An exposed tryptophan, set in a loop beside an arginine, marked the site on the target, a YdhG-like domain-containing protein. The binder was a 117-residue nanobody (VHH), numbered sequentially along its chain. All structures and outcomes here were computed, and no affinity was measured.

Target sequence: MTVNSIAEYIDQYDGEVQQRLLTVYELIRSAAPHTAVESISWRMPTFKLDTEPLFFFTAAKRHISFYPTAEVIAHFDSDLDGYGTTEHAIQFPHNAPLPIELIRQIIDWRLQQLPSGNS

Starting nanobody: QVQLQESGGGLVQPGGSLRLSCAASGSLSSVLMYGWYRQAPGKQREPVAISYPDGSTYYAEPVKGRFTISRDNAQNKVYLQMNSLKPEDTAVYYCWLLNSRYFRESWGQGTQVTVSS

In silico complex, binder last:
Amino acid sequence: MTVNSIAEYIDQYDGEVQQRLLTVYELIRSAAPHTAVESISWRMPTFKLDTEPLFFFTAAKRHISFYPTAEVIAHFDSDLDGYGTTEHAIQFPHNAPLPIELIRQIIDWRLQQLPSGNS
Amino acid sequence: QVQLQESGGGLVQPGGSLRLSCAASGSLSSVLMYGWYRQAPGKQREPVAISYPDGSTYYAEPVKGRFTISRDNAQNKVYLQMNSLKPEDTAVYYCWLLNSRYFRESWGQGTQVTVSS
């Protein structure tokens, strides 16, 4: 595993999967503070703030796995009908459109849990 | 919140086996990934085995084929089976997990493994 950036991770894919990874990346990047750091942690694309992970995301064979924390998944439980979920991840099937507004709401909710102005 | 405590370390001859155990105190909410790290004297702590969220496992090259990570969900324990031990495996071994609630790391206090000829 020699991938060292989210860009390198996404470049390993092509076509529709690559575009879906880029979409998830851009949704997080546009909402996150500029001080949020991008990295690869435990082989996963990662966004961090003050060394604390905010999100992970990956591509699997049949879906994007999005990790916004179990707390966030529990909060959105009723909104996630129709998607696969584990205790840890939301699964967005490659064969269906990404739910852009729902993903945005999930990201915003997670970010609202952070202390403001004092990081 | 979760405290981790390792056990099962000790002195063993080269070629021997040990099974490390890691017990969690209190309630585990959910675990995104878990593993074992080690730190030899004068060296930095390094990952030995990690179980990832997708079910795959990482093993450091020096331990592949000799070490096996596992978990007992009913007992809230994580294990490291170490076979064919070598002097270079001598280290303090730390249990580690990352929970999924807030992505918080938990570390054990460490257990000494000494492999001496």

In the starting model, binder M33, Y52, W96 and L98 surrounded that tryptophan, target W42. Binder F103 lay across target P53, L54, F56, Y67, P68 and T69, while binder S100 and R101 made polar contacts with target A70, E71 and H88. Each step was compared with the parent sequence, the best design up to that point.

## Step 1: I50F and Y52R

These CDR2 mutations together came out ahead in the prediction. Binder I50 had only grazed target W42, whereas F50 packed against it. Binder R52 largely gave up the tyrosine's packing on target W42 and R43, and binder L98 lost contact with W42. The new aromatic pairing may have outweighed these losses, though neither mutation was tested alone. Both entered the parent sequence.

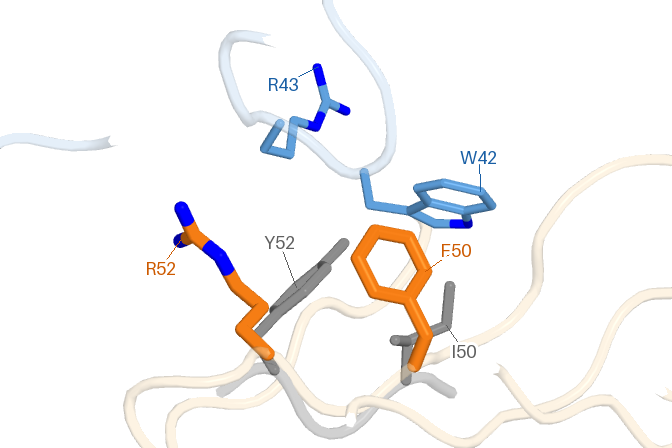
Y52R and I50F beside target W42 and R43, with old side chains in gray, new ones in orange and target residues in blue. Each close-up shows one of several predicted models, with close polar atoms joined by dashes; some don't hold up in repeat predictions, and the text doesn't count them.

## Step 2: Y102Q and R104E

With this CDR3 pair, the design came out about level, and the parent sequence stood. Binder Q102 kept the tyrosine's packing on target E71 and added a hydrogen bond to it. Binder E104 lost the arginine's hydrogen bond to the backbone of target N118. The changes may have offset each other, or both may have mattered little.

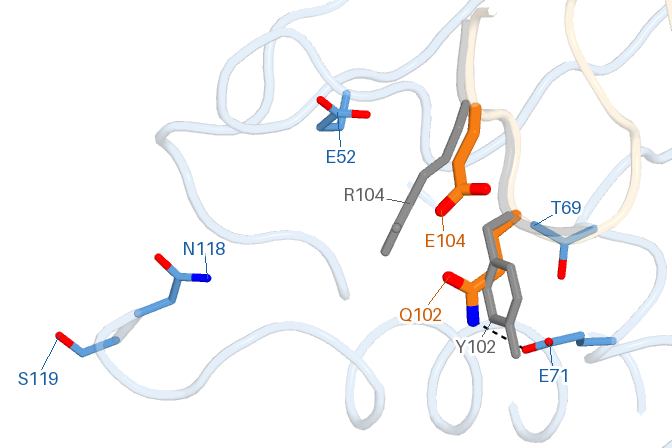
Y102Q and R104E with target E52, T69, E71, N118 and S119.

## Step 3: S30R and R104P

The variant carrying S30R in CDR1 and R104P in CDR3 came out far behind in the prediction. It could not be placed reliably on the target. Binder S30 had only brushed target H88, and binder R104 had bonded to the target N118 backbone. Since step 2 tolerated losing that bond, proline's backbone constraint or the bulky R30 seemed likelier causes.

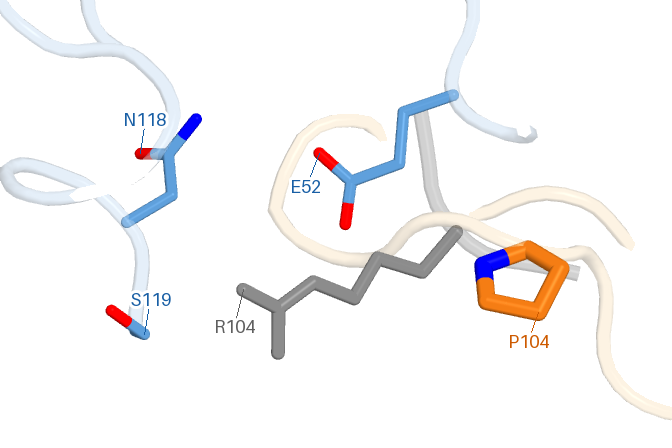
R104P near target E52, N118 and S119, with the variant laid onto the earlier design's pose.

## Step 4: V31P

This CDR1 mutation came out far behind the parent sequence. Yet the backbone hydrogen bond from binder position 31 to target H88 survived, and binder L98 regained its packing on target W42. The contacts did not explain the result; proline may have strained the loop.

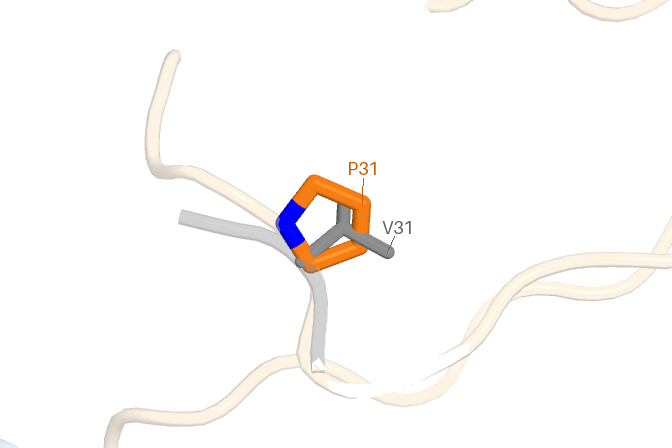
V31P, with no target residue close enough to be drawn.

## Step 5: R52T and S100H

The prediction put this CDR2 and CDR3 combination far behind. No dependable binding arrangement emerged. Binder R52 had touched target W42 and R43 only lightly, but binder S100 had formed a backbone hydrogen bond with target A70 and both packed against and bonded to target H88. A histidine ring may have crowded that spot, although R52T could also have contributed.

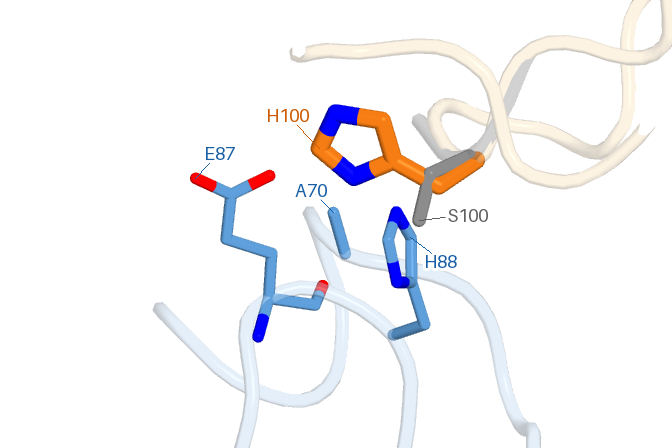
S100H beside target A70, E87 and H88.

## Step 6: Y58F and Y102I

Y58F in CDR2 with Y102I in CDR3 came out behind. Binder F58 packed on target R43 as the tyrosine had. Binder I102, however, lost the packing on target E71 and merely skimmed it and T69. A short, nonpolar branch probably suited that acidic neighbor poorly, though the missing hydroxyl at position 58 could not be excluded.

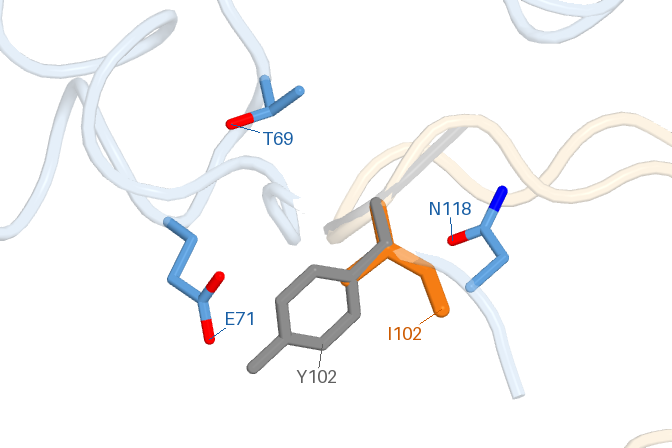
Y102I near target T69, E71 and N118.

## Step 7: L98M

On its own, this CDR3 mutation came out ahead in the prediction and joined the parent sequence. Binder L98 had packed on target F56, while M98 reached both F56 and W42. Methionine's longer, flexible side chain probably fitted better between the aromatic rings while keeping the contact hydrophobic.

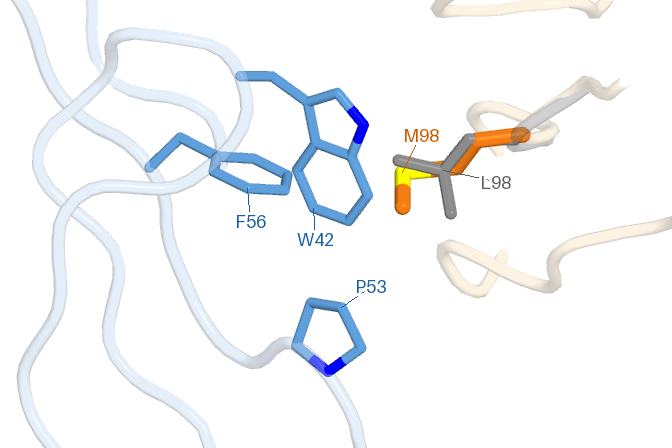
L98M among target W42, P53 and F56.

## Step 8: S30Y

S30Y in CDR1 left the prediction about level and was not kept. Neither serine nor tyrosine made a persistent target contact, so the ring apparently had little to add. Elsewhere, binder V31 recovered its backbone hydrogen bond to target H88, and binder R52 came near the similarly charged target R43.

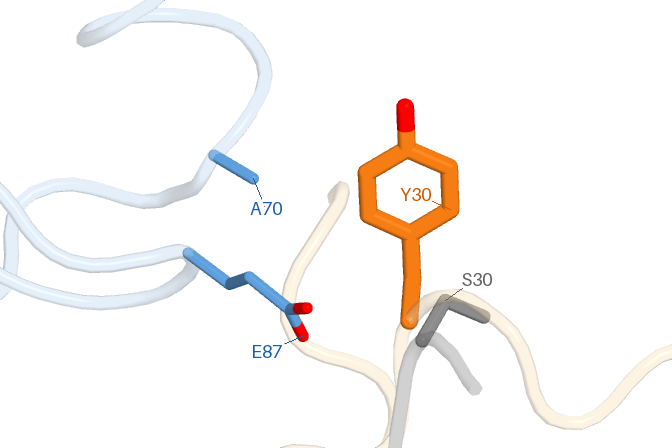
S30Y with target A70 and E87.

## Step 9: S100W and R101D

These adjacent CDR3 mutations came out far behind. The modelled complex was too uncertain to show new contacts. In the parent sequence, binder S100 had engaged target A70 and H88, and binder R101 had formed a salt bridge with target E71. Tryptophan may have been too bulky, and aspartate would be expected to repel E71, but their effects were not separated.

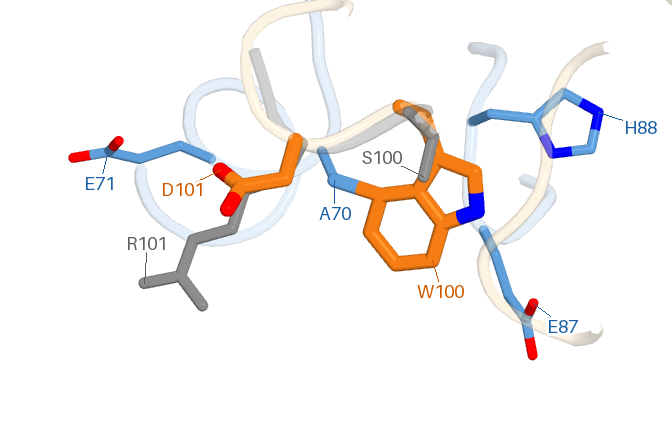
S100W and R101D beside target A70, E71, E87 and H88.

## Step 10: P53D and F103L

Combining P53D in CDR2 with F103L in CDR3 put the design far behind in the prediction. Its placement on the target became uncertain. Binder P53 had packed on target M44 and Y67, and binder F103 had covered the broad patch around target L54, F56 and Y67. Either a charge on a nonpolar surface or a smaller side chain in that patch could have been responsible.

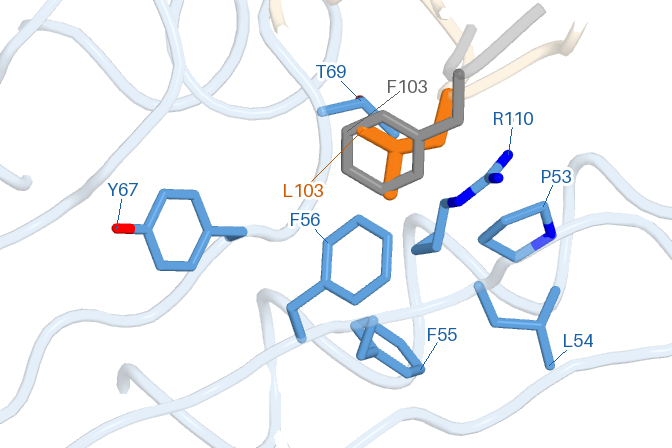
F103L among target P53, L54, F55, F56, Y67, T69 and R110.

## Step 11: R52Y and Y102S

Restoring the CDR2 tyrosine while introducing Y102S in CDR3 came out behind. Binder R52 had hydrogen-bonded to the backbone of target R43; Y52 instead bonded to the W42 backbone and packed on that residue. Binder S102 lost the packing on target E71, only grazing T69 and R110, and binder P53 shifted its contact from target M44 to H88. As in step 6, a short residue at 102 may have cost useful contact.

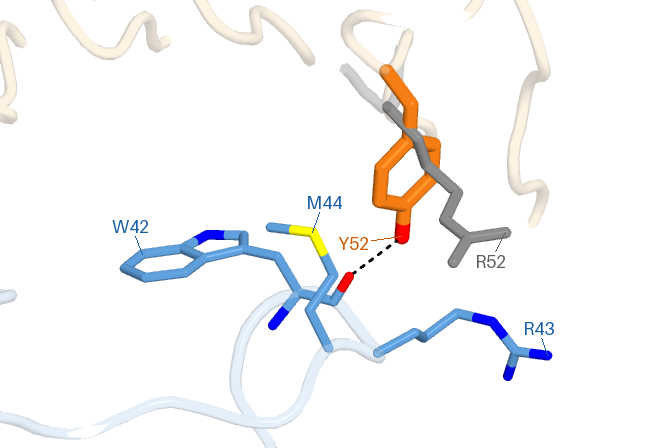
R52Y beside target W42, R43 and M44.

## Step 12: M33W and Y58W

Tryptophans at these CDR1 and CDR2 positions came out far behind in the prediction. No trustworthy complex was obtained. Binder M33 had packed on target W42 and M44, and binder Y58 on target R43. One or both of the larger rings may have overfilled the space around this target loop.

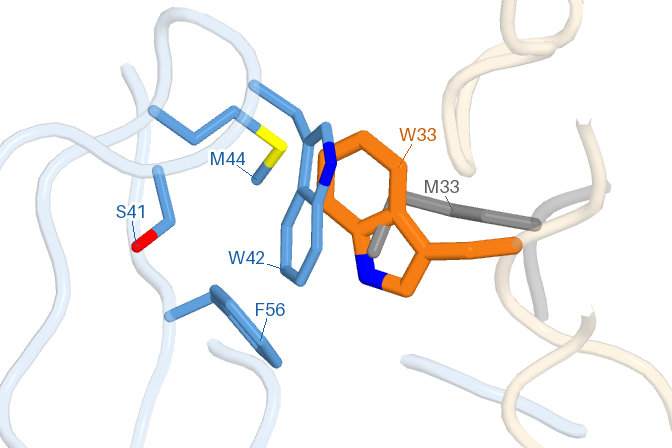
M33W near target S41, W42, M44 and F56.

## Step 13: M33F and R52Y

This CDR1 and CDR2 pair came out behind the parent sequence. Binder F33 kept the methionine's contacts with target W42 and M44 and also reached F56. Binder Y52 packed on target W42 and R43 but lost the arginine's bond to the R43 backbone. Binder P53 again lost target M44, as in step 11, which cast suspicion on the shared R52Y mutation.

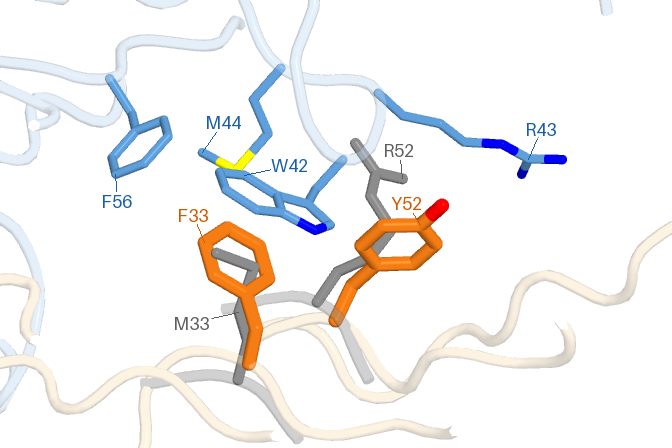
M33F and R52Y with target W42, R43, M44 and F56.

## Step 14: S100R

Tested alone, S100R in CDR3 came out behind in the prediction. Binder R100 kept the backbone bond to target A70, packed on A70 and E87, formed a salt bridge with E87 and hydrogen-bonded to H88. However, the serine's packing on H88 disappeared, and binder L32 lost target F56, while binder M98 gained target P53. Together with steps 5 and 9, this suggested that a small residue seated the loop better.

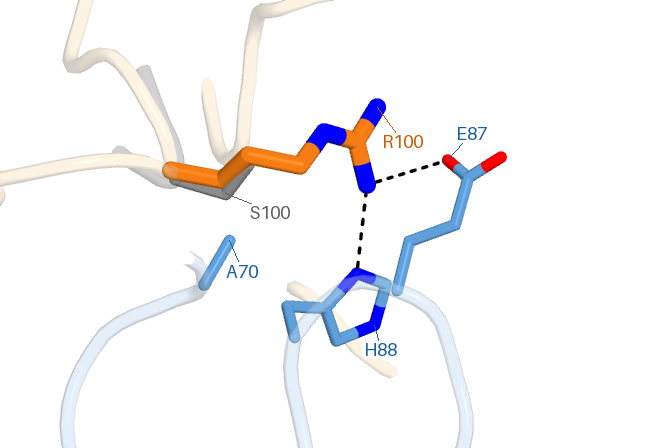
S100R beside target A70, E87 and H88.

## Step 15: M33F and Y58R

Paired with Y58R in CDR2, M33F in CDR1 came out ahead, and both were carried forward. Binder F33 again added target F56 to its W42 and M44 contacts. Binder R58 preserved the packing on target R43 despite their like charges. Binder M98 gained target P53 and binder S100 bonded to the target E87 backbone, while binder E105 lost target W42. Fuller aromatic packing was a plausible cause, but step 13 showed that F33 did not guarantee a gain.

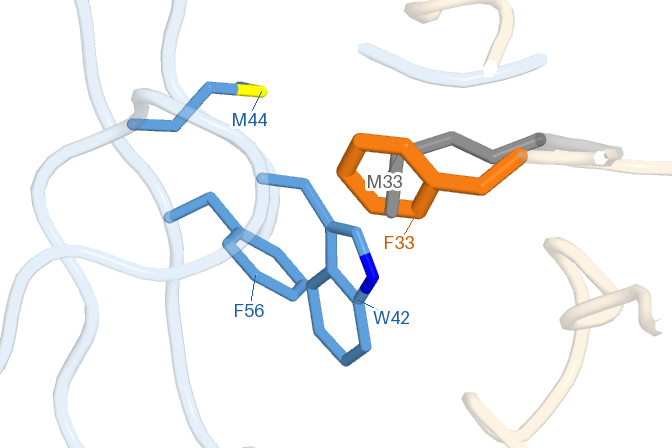
M33F among target W42, M44 and F56.

## Step 16: Y102R

The prediction for Y102R in CDR3 came out about level, leaving the parent sequence unchanged. Binder R102 retained the packing on target E71 and added a salt bridge. Binder R101 already paired with that glutamate, so another positive charge may have offered little.

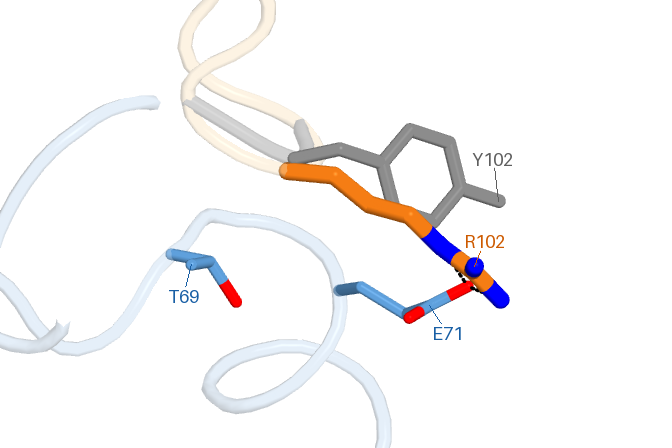
Y102R near target T69 and E71.

## Final design and site preferences

The best design came from step 15 and carried M33F, I50F, Y52R, Y58R and L98M. It came out far ahead of the starting nanobody in the prediction, with a confidently modelled interface.

Final nanobody: QVQLQESGGGLVQPGGSLRLSCAASGSLSSVLFYGWYRQAPGKQREPVAFSRPDGSTRYAEPVKGRFTISRDNAQNKVYLQMNSLKPEDTAVYYCWLMNSRYFRESWGQGTQVTVSS

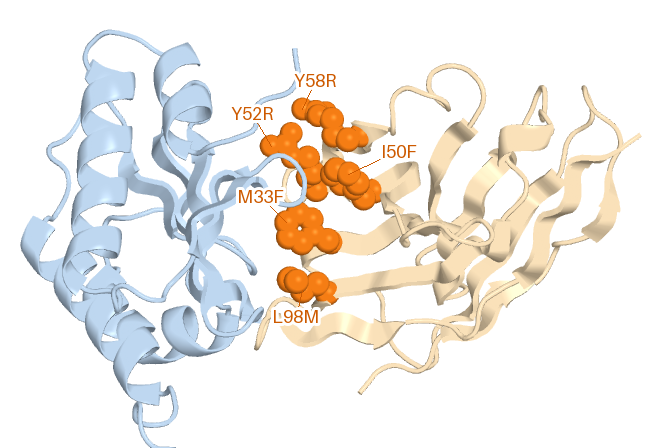
The whole final complex, with the target in pale blue, the binder in pale orange and side chains that differ from the start as orange spheres.

The predictions favored aromatic and flexible hydrophobic side chains around target W42 and F56. Binder F33, F50, W96 and M98 enclosed W42, and framework Y37 hydrogen-bonded to it. Binder L32, P53 and F103 covered the neighboring surface around target Y67. Only L98M improved the design as a single mutation; arginines at binder positions 52 and 58 were favored as parts of pairs.

At the polar edge, the predictions favored a small serine at binder position 100 beside target A70 and H88, with R101 and a long residue at 102 (tyrosine, glutamine or arginine) against target E71. They disfavored V31P and S100R individually, and extra salt bridges brought no gain in themselves. On the weaker evidence of paired mutations, they also argued against proline at binder position 104, tryptophan at 33 or 58, bulky rings at 100, aspartate at 53 or 101, tyrosine or threonine at 52, short residues at 102 and leucine in place of F103.